The target was a putative beta-lactamase-inhibitor-like, PepSY-like domain-containing protein from Mesonia, or possibly one domain of it.

Target sequence: MMRKWIILGILTLSAVLVGQAQENLDKLPTKALEIVKVNYAGHEIDKVNADPNSGEDSYQVKFKNGTKIDFNEKGEPTQISGEEKVPYDLIPEKMKFFLENRYQDDYVTDWKMDDDGHQIEMKSGAELVFDSDGNFLRNKDL

The site comprised a helical stretch, from Glu93 to Arg102, and the loop residues Gln104, Asp105, Asn135 and Phe136. The binder was an antibody Fv.

Starting design: VH: EVKLEESGGGLVQPGGSLKLSCAASGFTISDYAMSWVRQTPDKRLELVAATWRSGGTTYYPDSVKGRFTISRDRAKNTLYLQMSSLKSEDTAMYYCTRGKPGPPMFFEYWGQGTLVTVSA VL: DIVMTQSQKFMSTSVGDRVTVTCKASQNVEDYLAWYQQKPGQSPKGLIYSATNRASGVPDRFIGSGSGTDFTLTISNVQSGDLAEYFCQQNFQAPVTFGAGTKLELK

All structures and binding effects described here came from computation rather than measurement. Residues are numbered sequentially along each chain, not by an antibody convention. Binder residues are marked heavy or light, and unmarked residues belong to the target.

Initially, heavy Trp52, Tyr59 and Met105 and light Ala94 and Val96 surrounded Phe97. Heavy CDR-H3 and light CDR-L3 met Asn101, while light CDR-L1 faced Arg102. Each step modified the current lead, the best design up to that point.

## Step 1: heavy Tyr59Arg and Pro104Met

Introduced into this binder, heavy Tyr59Arg and Pro104Met were a large predicted setback for binding. Heavy Tyr59, in CDR-H2, had rested against Glu93 and Phe97, and heavy Pro104, in CDR-H3, against Asn101. The variant could not be placed reliably on the target, so its contacts were unknown. Losing an aromatic neighbor of Phe97 or loosening a proline-stiffened loop could have been responsible. The starting design remained the lead.

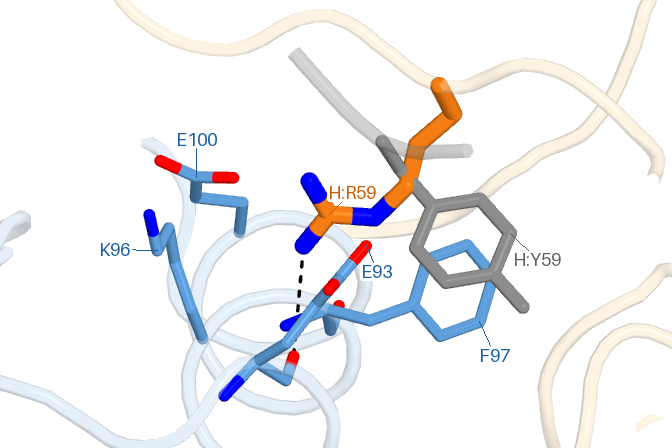
Heavy Tyr59Arg near Glu93, Lys96, Phe97 and Glu100, with the old side chain gray, the new one orange and target residues blue. In every panel, a dashed line is a polar contact in that particular model; the discussion ignores those that don't recur across predictions.

## Step 2: heavy Thr58Lys and Pro101Val

The variant with heavy Thr58Lys and Pro101Val was expected to bind on par with the current lead. Heavy Thr58 had only grazed Glu93 and Lys96, and lysine merely grazed Glu93. Heavy Val101 kept the proline's backbone hydrogen bond to Gln104, an interaction that needs no particular side chain. Light Ala94 lost contact with Lys94. Neither substitution was kept.

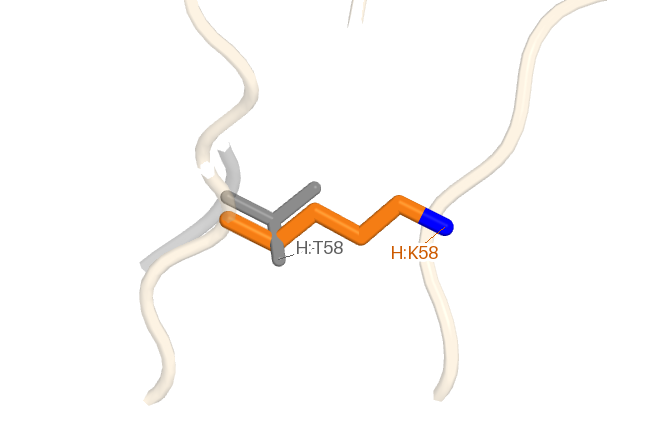
Heavy Thr58Lys, with no target residue close enough to be drawn.

## Step 3: heavy Arg53Lys and light Gln93Asn

Relative to the current lead, heavy Arg53Lys and light Gln93Asn strengthened the predicted association. Light Gln93, in CDR-L3, had only skimmed Phe97, Asn135 and Phe136. The shorter asparagine settled against Asn135 and Phe136 and hydrogen-bonded to the Phe136 backbone, and light Phe92 also reached Phe136.

Heavy Lys53 gave up the arginine's salt bridge to Asp105 and most of its contact with Gln104. Hydrogen bonds from heavy Trp52 to Glu100 and heavy Pro101 to Gln104 also disappeared, as did the contact of heavy Pro104 with Asn101. The new hold on the Phe136 loop plausibly outweighed these losses, although neither substitution was tested alone. Both were carried forward.

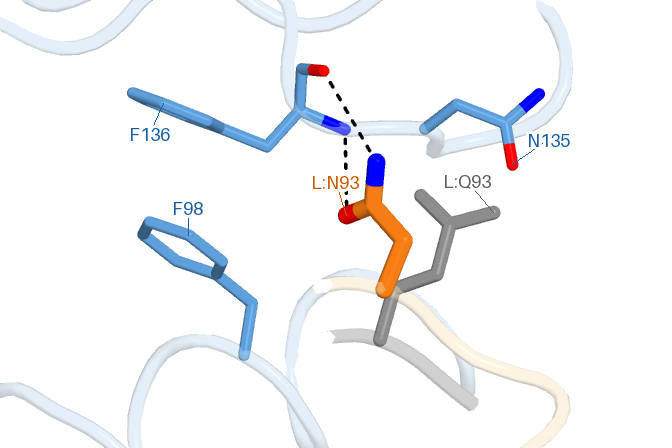
Light Gln93Asn beside Phe98, Asn135 and Phe136.

## Step 4: heavy Trp52Phe and light Phe92Tyr

Heavy Trp52Phe and light Phe92Tyr together were a neutral change for modelled binding. The smaller ring at heavy 52, in CDR-H2, retained Phe97 and Glu100 and added Asn101. Light Tyr92 lay against Arg102 and Phe136 as phenylalanine had. Heavy CDR-H3 regained contacts with Asn101 and Gln104, without evident benefit. Both sites appeared to tolerate these aromatic exchanges, and the lead was unchanged.

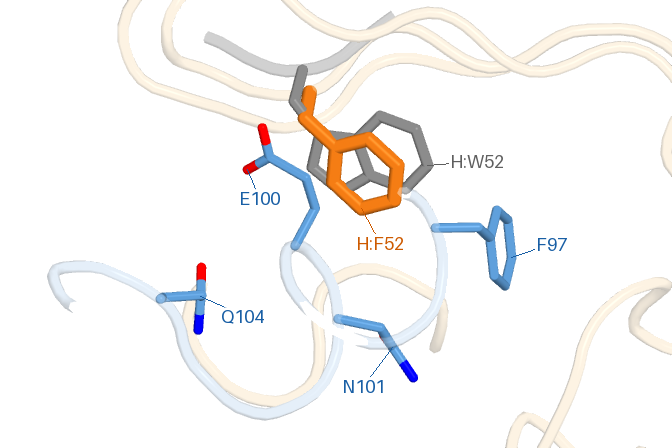
Heavy Trp52Phe with Phe97, Glu100, Asn101 and Gln104.

## Step 5: heavy Pro101Gln and light Glu30Lys

The variant carrying heavy Pro101Gln and light Glu30Lys was predicted to bind more weakly than the current lead. Light Glu30 had formed a salt bridge with Arg102, whereas lysine found no stable partner. Heavy Gln101 lost the proline's marginal contact with Gln104, and light Phe92 and Asn93 no longer lay against Phe136. Placing a positive charge near Arg102 was the likelier cause of the decline. The pair was discarded.

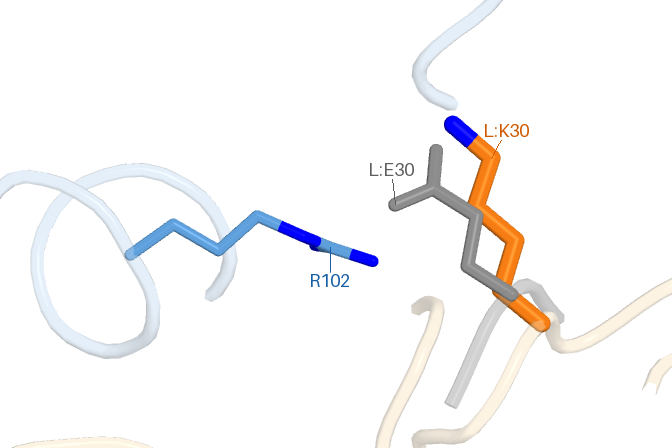
Light Glu30Lys near Arg102.

## Step 6: heavy Trp52Phe and Pro103Ile, light Asn93Gln

Heavy Trp52Phe, heavy Pro103Ile and light Asn93Gln left the computed association about the same. Heavy Phe52 again added Asn101, and heavy Pro104 and Met105 gained contacts there. However, heavy Ile103 only brushed Gln104, where proline had met both Asn101 and Gln104. Light Gln93 held Asn135 but lost Phe136, including the hydrogen bond, and light Ala94 left Lys94. Gains and losses may have cancelled, and nothing was retained.

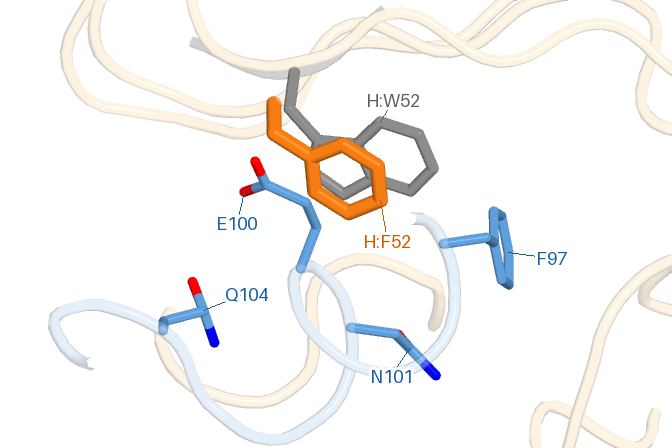
Heavy Trp52Phe alongside Phe97, Glu100, Asn101 and Gln104.

## Step 7: heavy Trp52Phe and Pro101Gln, light Asn91Asp

Introduced together, heavy Trp52Phe, heavy Pro101Gln and light Asn91Asp were a predicted improvement for binding. Light Asp91, in CDR-L3, preserved the backbone hydrogen bond to Asn101 and added one through its side chain, a carboxylate being a good acceptor for an amide. Heavy Phe52 and Pro104 also reached Asn101, and heavy Gln101 bonded to Gln104 through its backbone. Heavy Thr57 gained Tyr88 and switched its Glu100 hydrogen bond from side chain to backbone.

Both heavy substitutions had appeared earlier without a net gain, which pointed to light Asp91 but did not isolate its effect. All three entered the lead.

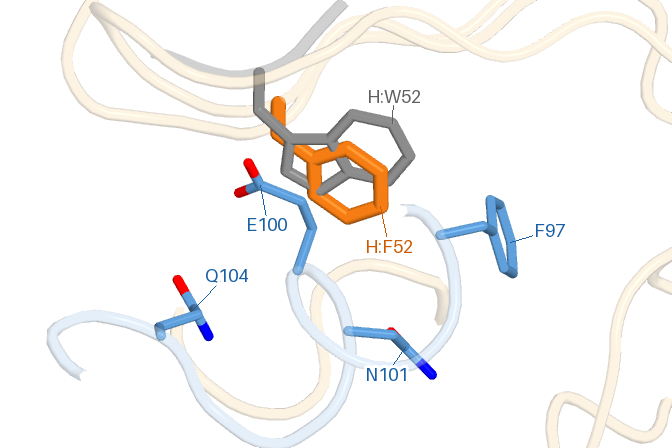
Heavy Trp52Phe facing Phe97, Glu100, Asn101 and Gln104.

## Step 8: heavy Phe52Tyr and Tyr59Phe

The heavy Phe52Tyr and Tyr59Phe variant was expected to bind far more weakly than the current lead. Heavy Tyr52 kept Glu100 but lost Phe97 and Asn101, suggesting that its hydroxyl fitted poorly there. Heavy Phe59 retained Phe97 and added Glu93, so its contacts revealed no penalty. Heavy Pro104 lost Gln104, and light Ala94 lost its backbone hydrogen bond to Lys94. The variant was set aside.

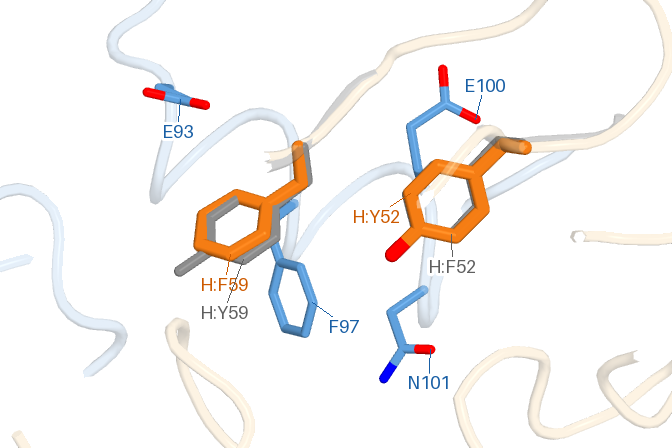
Heavy Phe52Tyr and Tyr59Phe with Glu93, Phe97, Glu100 and Asn101.

## Step 9: heavy Thr57Ser and Pro104Arg, light Asn93Arg

Relative to the current lead, heavy Thr57Ser, heavy Pro104Arg and light Asn93Arg weakened the modelled association. Heavy Ser57 exchanged Tyr88 for Lys96 and added a hydrogen bond to Glu100, while nearby heavy residues gained contacts with Glu93 and Lys96. Heavy Arg104 scarcely reached Asn101, where proline had fitted against Asn101 and Gln104. Light Arg93 still bonded to the Phe136 backbone, but neither it nor light Phe92 nestled against that residue. Heavy Gln101 lost its bond to Gln104, and heavy Met105 its side-chain contact with Asn101. These losses apparently dominated, and the lead stood.

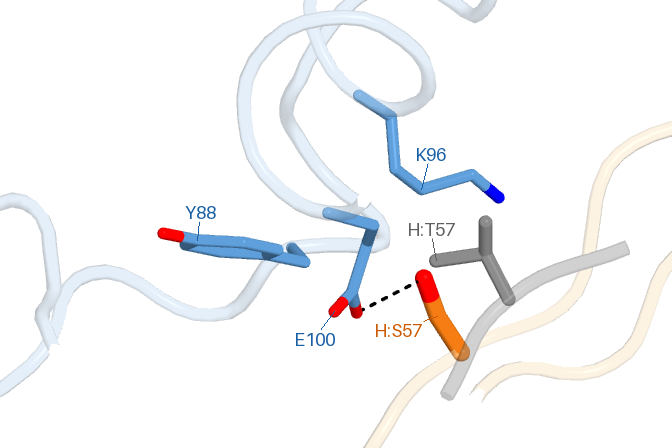
Heavy Thr57Ser near Tyr88, Lys96 and Glu100.

## Step 10: heavy Phe52Tyr and Met105Ala

Heavy Phe52Tyr and Met105Ala were a setback for predicted binding. Heavy Tyr52 again lost Phe97 and Asn101. Heavy Ala105, in CDR-H3, kept Phe97 and the backbone bond to Asn101, but lacked methionine's side-chain contact with Asn101. New hydrogen bonds to Glu100 and Arg102 accompanied the loss of backbone bonds from heavy Thr57 and light Ala94. A poorer fit around Phe97 and Asn101 was a plausible explanation, and neither substitution was adopted.

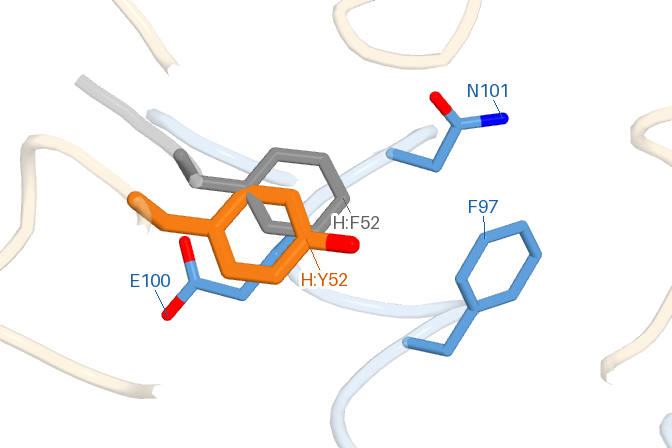
Heavy Phe52Tyr beside Phe97, Glu100 and Asn101.

## Step 11: heavy Thr57Ile and light Phe92Tyr

With heavy Thr57Ile and light Phe92Tyr, binding was expected to match that of the current lead. Heavy Ile57 kept Tyr88 and Glu100 and added Lys96, but lost the backbone hydrogen bond to Glu100, perhaps an even trade. Light Tyr92 reproduced the phenylalanine's contacts with Arg102 and Phe136, its hydroxyl adding nothing visible. The lead did not change.

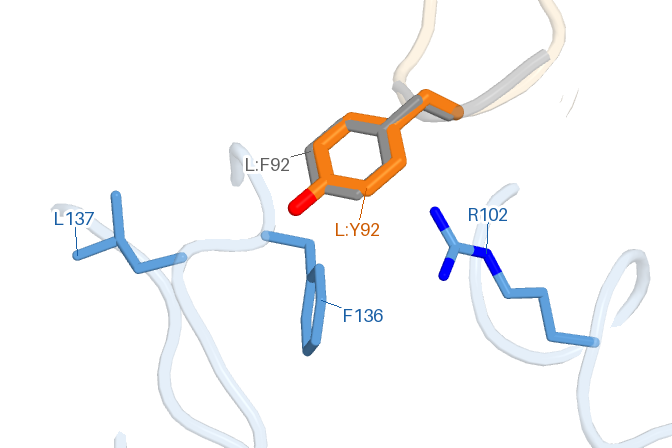
Light Phe92Tyr with Arg102, Phe136 and Leu137.

## Step 12: heavy Met105Asn, light Asn93Leu and Ala94Met

Heavy Met105Asn with light Asn93Leu and Ala94Met greatly weakened the computed association, and no dependable bound arrangement emerged. Heavy Met105 had contacted Phe97 and Asn101, light Asn93 the Phe136 loop, and light Ala94 both Lys94 and Phe97. The substitutions put a polar group beside Phe97, removed the amide near Phe136 and enlarged a small interface residue. Any of these could have disrupted the fit, and all were dropped.

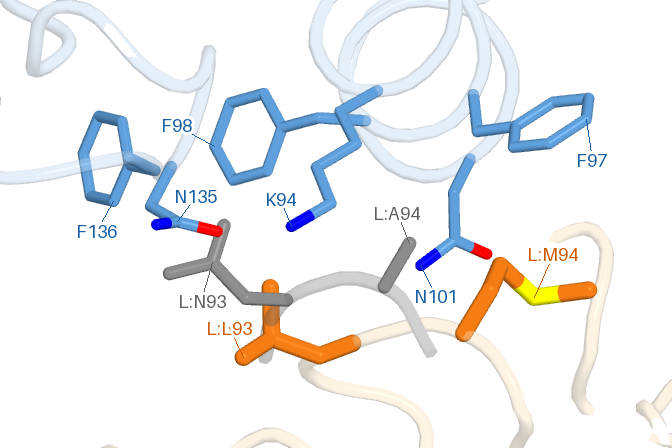
Light Asn93Leu and Ala94Met among Lys94, Phe97, Phe98, Asn101, Asn135 and Phe136.

## Step 13: heavy Gly102Asp and light Tyr32Ser

Introduced into the current lead, heavy Gly102Asp and light Tyr32Ser improved predicted binding. Light Tyr32, in CDR-L1, had leaned against Arg102. Serine hydrogen-bonded to it instead, and light Glu30 recovered its salt bridge there, possibly because the smaller neighbor left more room. Heavy Asp102 made only slight contact with Gln104, where glycine had had no consistent partner. Heavy Thr57 lost Tyr88 and its bond to Glu100, and light Phe92 lost its backbone bond to Arg102. Better polar pairing with Arg102 may have explained the gain, though the substitutions were not separated. Both were kept.

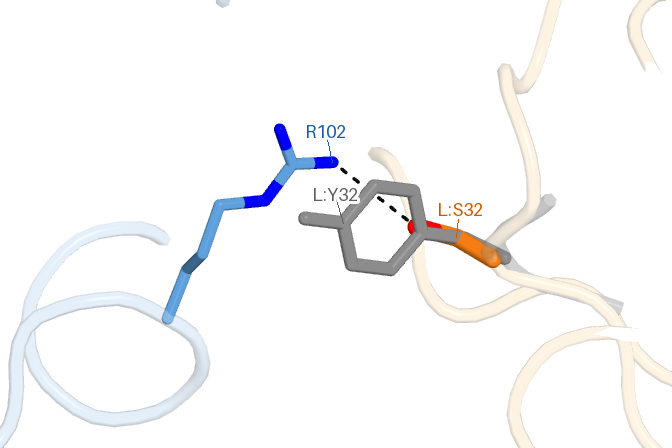
Light Tyr32Ser next to Arg102.

## Step 14: heavy Tyr59Thr and Pro103Gly, light Phe92Trp

The variant with heavy Tyr59Thr, heavy Pro103Gly and light Phe92Trp was predicted to bind far more weakly than the current lead. Heavy Thr59 lost Glu93 and hardly reached Phe97. Heavy Gly103, like proline, made only marginal contact, but heavy Gln101 and Pro104 lost their interactions with Gln104, and the latter also left Asn101. Light Trp92 added Phe98 and Arg102 to its Phe136 contact. The missing ring at heavy 59 and a more flexible CDR-H3 probably outweighed that addition. The lead was retained.

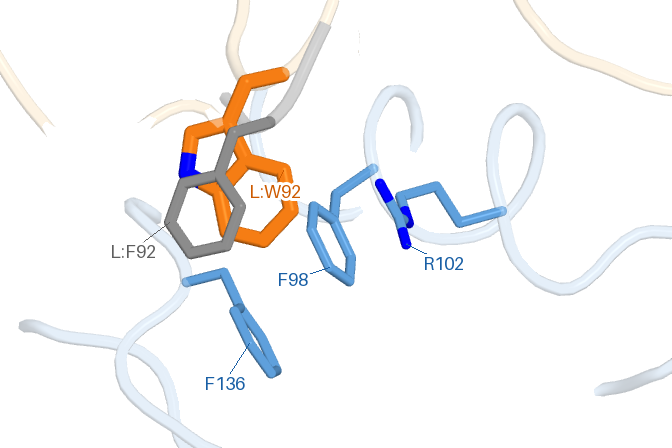
Light Phe92Trp with Phe98, Arg102 and Phe136.

## The resulting design and the target's preferences

The best design was that of step 13, with a confidently modelled interface and far better predicted binding than the start. It carried heavy Trp52Phe, Arg53Lys, Pro101Gln and Gly102Asp, and light Tyr32Ser, Asn91Asp and Gln93Asn. Its final model also showed salt bridges from heavy Lys53 to Asp105 and from the framework residue heavy Lys65 to Glu93.

Final design: VH: EVKLEESGGGLVQPGGSLKLSCAASGFTISDYAMSWVRQTPDKRLELVAATFKSGGTTYYPDSVKGRFTISRDRAKNTLYLQMSSLKSEDTAMYYCTRGKQDPPMFFEYWGQGTLVTVSA VL: DIVMTQSQKFMSTSVGDRVTVTCKASQNVEDSLAWYQQKPGQSPKGLIYSATNRASGVPDRFIGSGSGTDFTLTISNVQSGDLAEYFCQQDFNAPVTFGAGTKLELK

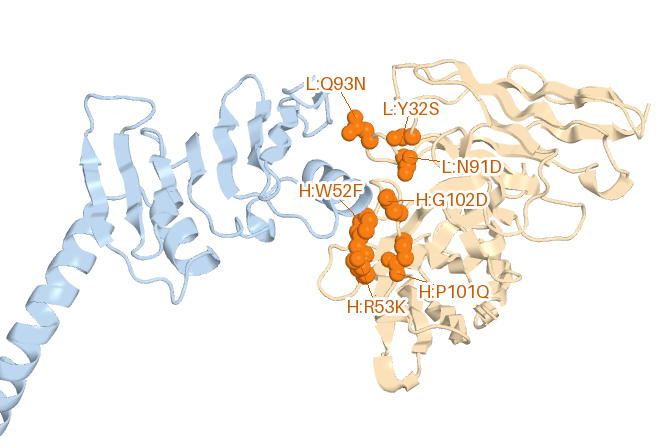
The whole final complex, with the target pale blue, the binder pale orange and side chains that differ from the start as orange spheres.

Although every substitution was tested in combination, the predictions favored a consistent chemistry. Phe97 was best enclosed by aromatic and nonpolar residues: heavy Phe52, Tyr59 and Met105, with small light Ala94 and Val96. Asn101 and Gln104 suited the backbone bonds of CDR-H3, a compact proline at heavy 104 and an acceptor at light 91. Arg102 favored an acid at light 30 and a small hydroxyl at light 32. The Phe136 loop suited asparagine at light 93 beside phenylalanine or tyrosine at light 92.

The predictions argued against tyrosine at heavy 52, a positive charge at light 30, long side chains at heavy 104, and replacing heavy Tyr59 or Met105. Extra contacts at the edges of the site did not appear to compensate for a disturbed fit around Phe97 and Asn101.